**Client:** This site on the bacterial GTPase Era mixes exposed hydrophobic side chains with charged residues and loop backbone. How does a minibinder cover the greasy parts while satisfying the polar ones?

The target is: MDEFRSGFVALVGRPNTGKSTLLNSLVGEKIAITSTRPQTTRRAIRGIVNRANGQVILVDTPGIHKPKTLLGERLNALVAQTYSEVDLIICCLPADEEIGPGDKRIISEITAGSIPLIAVVTKSDRVAPPTLMEKLASVGNLAPWKEIIPVSAKKDINCEKLLELLIANLPEGPALYPEDYISEESEHDIYSELIREAALELLNEELPHSLMVTIEEVTTGEDGKTPVIYGKIFLERDSQKKILLGKSGERIKEIGTKARLAIEAYRGERVFLKLHVGVESEWQRNPRALEKFGF

The starting binder is: MSKEEYVEKVIEKLKEELDLSEEEIKEARDFFEAVYEGYSSDQALNFPNDKNGGDILIKIAKMKKEKLEEFIKFIKELK

**Consultant:** Each candidate can be compared with the incumbent, the best design so far. All structures and rankings here come from computation, not measurement. Substitutions are always in the binder, and residues numbered above 100 are the target's.

**Client:** Take A61K with K65S. A61, in helix 4, contacts target L136 and I148, while K65 meets N141.

**Consultant:** The candidate ranks worse, and its pose is uncertain. Lysine may be too long and polar for alanine's hydrophobic niche, though K65S could contribute.

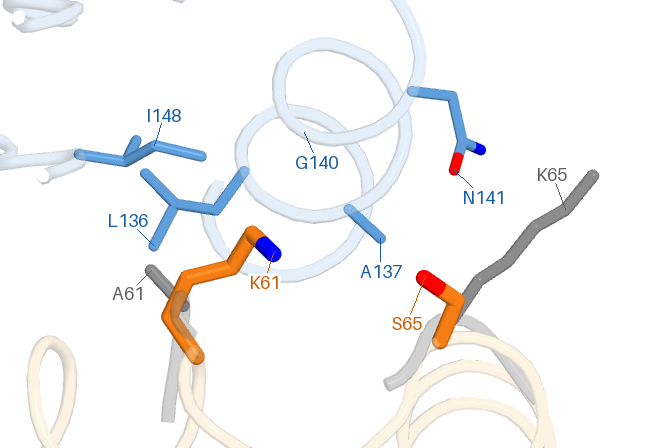
A61K and K65S near target L136, N141 and I148, with old side chains gray, new ones orange and target residues blue. The close-ups each come from a single predicted structure, whose polar contacts are dashed; the text goes by what most predictions agree on, which may be fewer bonds.

**Client:** What about F32R with I72Y? Both original residues touch target M133, and I72 also reaches E134.

**Consultant:** Predicted affinity decreases sharply. No reliable pose emerges, but added charge or bulk plausibly disrupts the nonpolar cover over M133.

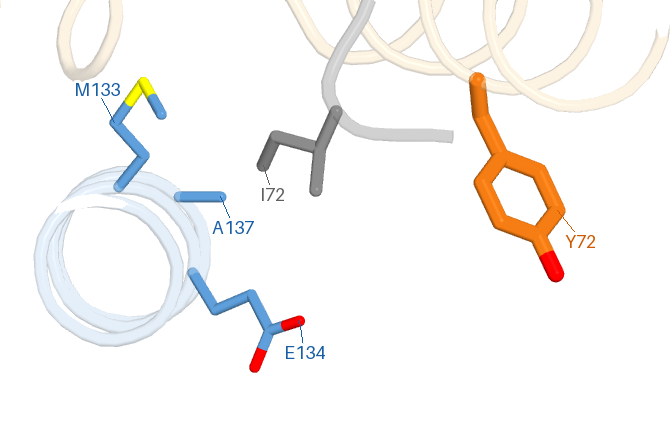
I72Y laid onto the earlier pose, beside target M133, E134 and A137.

**Client:** And Y39A with K65I? Loop residue Y39 lies against target P130, and K65 against N141.

**Consultant:** The ranking is essentially unchanged, so the starting design stays. A39 grazes P129, and I65 meets G140 and N141. The binder shifts, gaining a hydrogen bond from S41 to the V127 backbone but losing contacts from F31 to P129 and F47 to I157. Gains and losses may cancel.

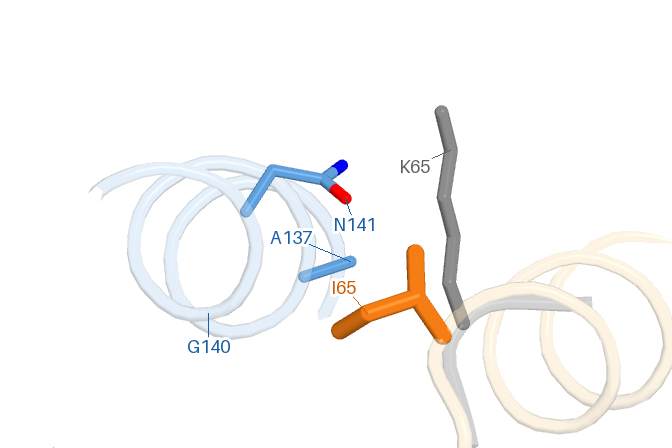
K65I with target A137, G140 and N141.

**Client:** How about E27L with L57G? E27 has no persistent target partner, while L57 rests on P150.

**Consultant:** This pair underperforms badly in silico and cannot be placed reliably. Glycine removes a hydrophobic side chain and tends to destabilize helices, making L57G the likelier cause, though it is not isolated.

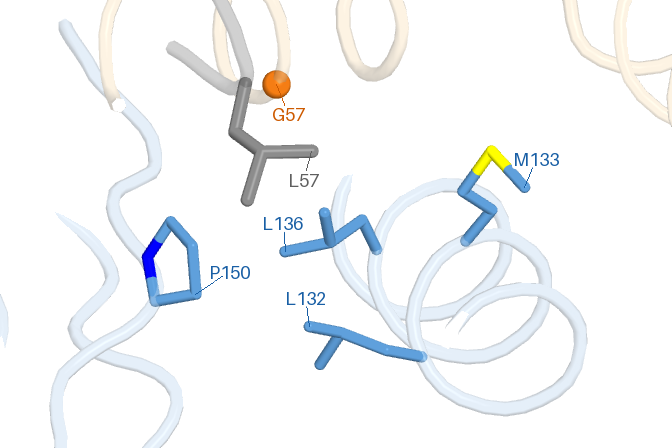
L57G with target L132, M133, L136 and P150.

**Client:** What does Y39K do alone, replacing the ring against P130?

**Consultant:** It ranks better and becomes the incumbent. K39 only brushes P129, but the pose shifts: S41 touches P129 and hydrogen-bonds to the V127 backbone, while L45 replaces F47 against I157. Removing tyrosine probably permits this seating. The Y39A candidate gains the same hydrogen bond without advancing, so that bond is not the whole explanation.

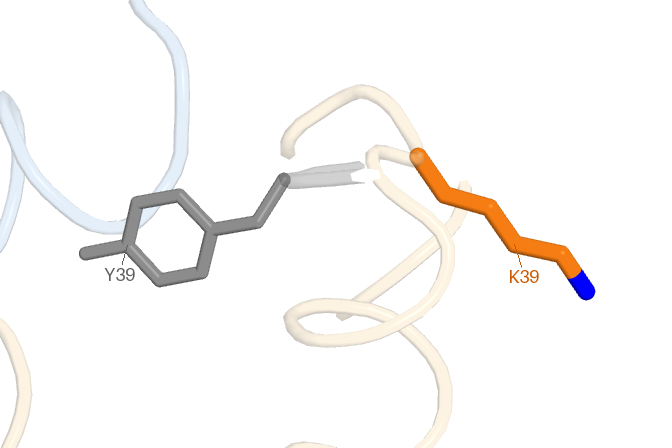
Y39K, with the old binder laid onto the new pose.

**Client:** Consider I58W. This helix 4 isoleucine contacts target I149 and K161.

**Consultant:** The modelled interface deteriorates. Tryptophan reaches I148, I149 and L165, but binder neighbours L57, A61 and K62 lose their packing against M133, I148 and E147, respectively. The large ring seems to disturb how the helix sits.

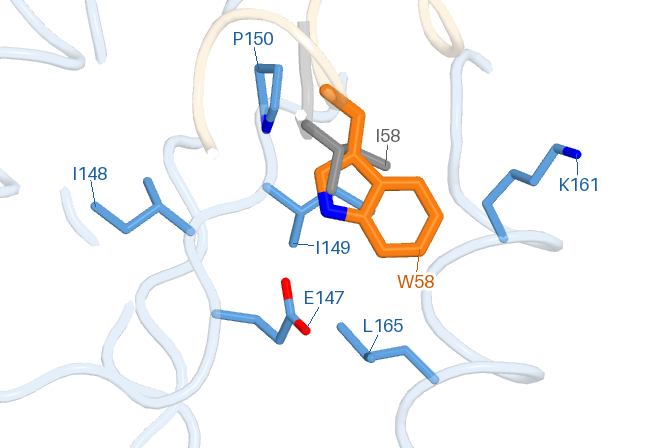
I58W with target I148, I149, K161 and L165.

**Client:** And I58K, at that same contact with I149 and K161?

**Consultant:** It ranks far worse, with no dependable pose. A positive charge is probably unwelcome between a hydrophobic residue and another lysine.

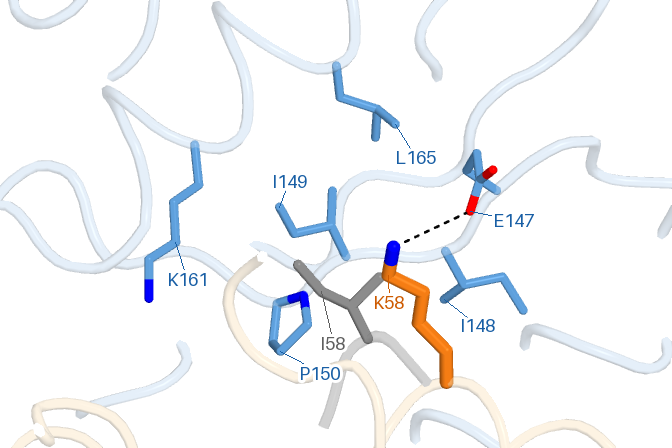
I58K with target E147, I149 and K161.

**Client:** Suppose K39E, S41I and I58V come together. K39 brushes P129, S41 touches it and bonds to the V127 backbone, and I58 meets I149 and K161.

**Consultant:** Predicted affinity decreases steeply. Neither E39 nor I41 holds a lasting contact, and V58 keeps only I149. Isoleucine lacks serine's hydrogen-bonding hydroxyl, which may matter, but the effects cannot be separated.

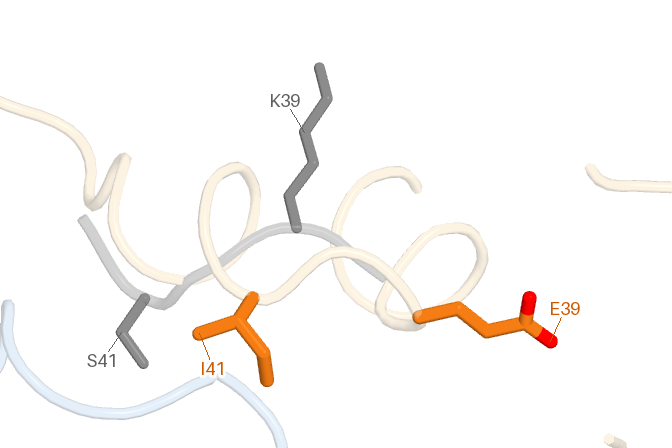
S41I and K39E, with the old binder laid onto the new pose.

**Client:** What of F32L with V35N? In helix 2, F32 covers target M133 and V35 covers P129.

**Consultant:** The candidate underperforms heavily in silico, and its placement is unresolved. A smaller side chain at 32 and a polar one at 35 presumably cover this nonpolar surface poorly.

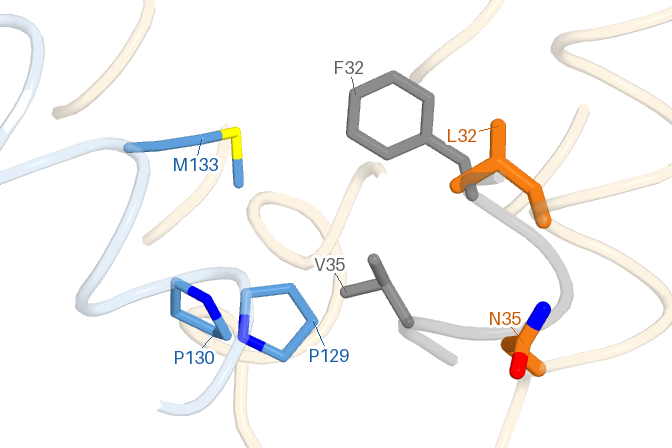
V35N and F32L laid onto the earlier pose, near target P129, P130 and M133.

**Client:** How about I58M with K76R? I58 touches I149 and K161, while K76 forms a salt bridge with target E134.

**Consultant:** It ranks about level, leaving the Y39K design as incumbent. M58 retains I149 and R76 retains the salt bridge. Elsewhere, K62 trades packing against E147 for a hydrogen bond to the K146 backbone, and I72 loses M133. Both substitutions conserve chemical character, which may explain the tolerance.

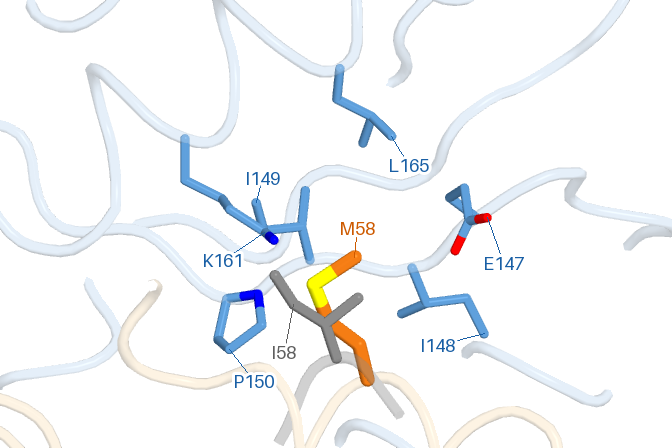
I58M with target E147, I149 and K161.

**Client:** Take L45M, D55Q and K79Q. L45 contacts target I157, D55 forms a salt bridge with K161, and K79 has no regular partner.

**Consultant:** The modelled interface improves, and all three carry forward. M45 reaches S124 and L132 as well as I157. Q55 lies against K161 without the salt bridge, and Q79 stays unengaged. Flexible methionine may fill the space better, although the gain belongs to the set.

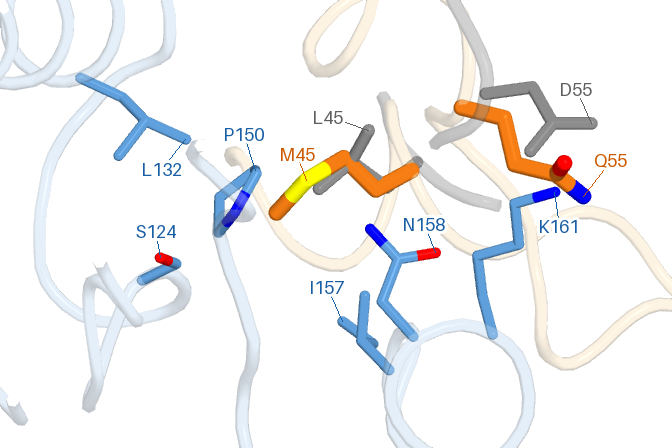
L45M and D55Q with target S124, L132, I157 and K161.

**Client:** And D42E with N46R, in helix 3? D42 touches target D125 and pairs with the charge of K155, while N46 meets I157.

**Consultant:** This candidate outperforms the incumbent in silico and replaces it. E42 keeps the salt bridge and reaches I157. R46 retains I157 and hydrogen-bonds to the K155 backbone, while the binder's G53 backbone gains a hydrogen bond to N158. The longer side chains appear to fit this target loop better.

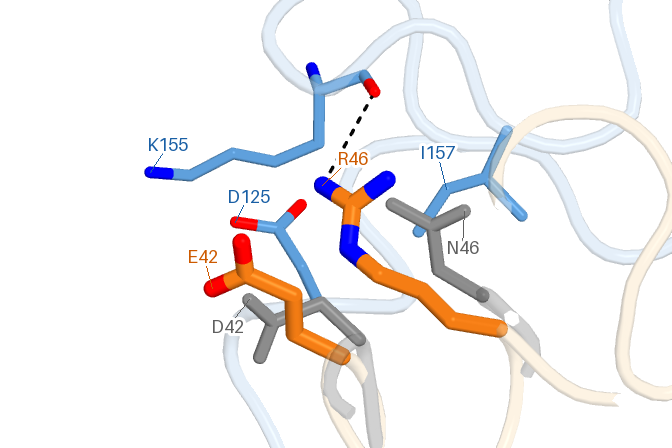
D42E and N46R with target D125, K155 and I157.

**Client:** What about E42D, L68A and E69Q? E42 engages K155 and I157, L68 rests on A137, and E69 skims N141.

**Consultant:** Together they rank worse. D42 touches D125 and K155 without a salt bridge, A68 scarcely reaches A137, and Q69 has no stable partner. Binder K51 and N52 also lose hydrogen bonds to the backbones of N158 and K161. Shortening at 42 and 68 may be responsible, though aspartate does make that salt bridge in an earlier design.

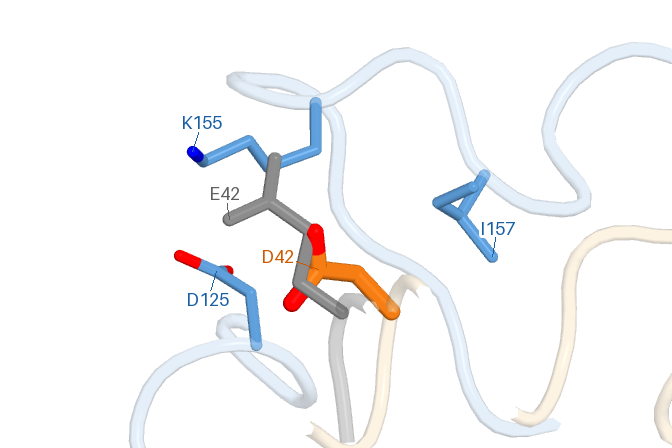
E42D with target D125, K155 and I157.

**Client:** And E42W alone, replacing the glutamate beside K155 and I157?

**Consultant:** The modelled interface deteriorates severely. Tryptophan touches D125, K155 and I157 but cannot form a salt bridge. S41 gains a hydrogen bond to the A128 backbone, while N52 loses its bond to K161 and A61 loses L136. Both the missing charge and the added bulk probably count.

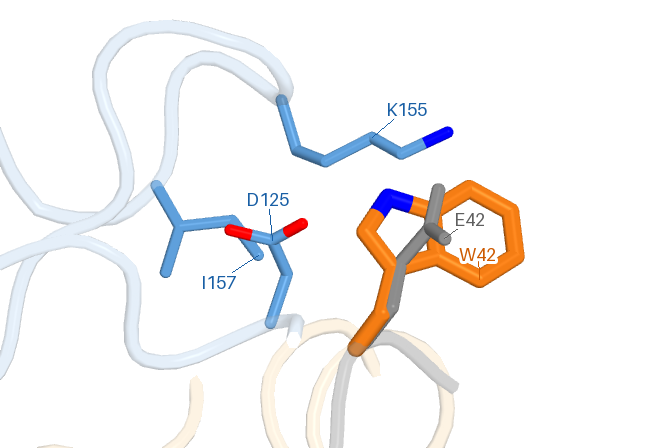
E42W with target D125, K155 and I157.

**Client:** What happens with S40E and E69R? S40 lightly touches target P129, as E69 does N141.

**Consultant:** There is a large decrease in predicted affinity. The new side chains make the same faint contacts, so local packing does not explain it. K51 and N52 again lose their hydrogen bonds to the target backbone, suggesting an indirect effect.

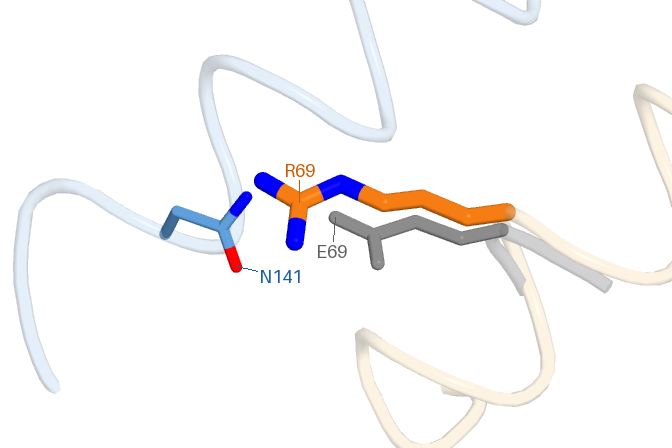
E69R with target N141.

**Client:** Which design comes out best overall?

**Consultant:** The one carrying Y39K, D42E, L45M, N46R, D55Q and K79Q. It ranks far better than the start, and its interface is predicted with confidence.

Its sequence is: MSKEEYVEKVIEKLKEELDLSEEEIKEARDFFEAVYEGKSSEQAMRFPNDKNGGQILIKIAKMKKEKLEEFIKFIKELQ

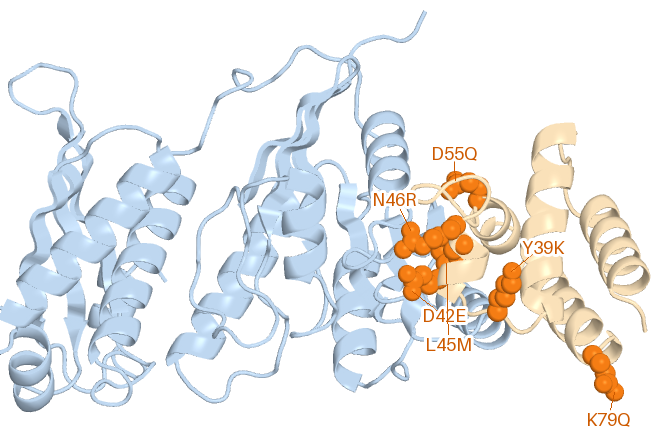
The final complex, with the target pale blue, the binder pale orange and side chains that differ from the start as orange spheres.

**Client:** So what does this target want from a binder?

**Consultant:** The predictions favor a closely fitted hydrophobic centre. Binder F32, L57 and I72 cover target M133, V35 covers P129, M45 spans L132 and I157, and L68 meets A137. Small alanine suits position 61. Position 58 prefers isoleucine, with methionine apparently tolerated.

Around that centre, they favor matched charges: E42 with K155, K51 with D156, K62 with E147 and K76 with E134. They also favor lysine over tyrosine at 39, and hydrogen bonds to the target backbone from S41, R46, K51 and N52.

The clearest things to avoid are tryptophan at 42 or 58 and lysine at 58. Less certainly, because those substitutions come in groups, the predictions disfavor shrinking the hydrophobic residues or making them polar, removing the S41 hydroxyl, and placing glutamate at 39 or 40.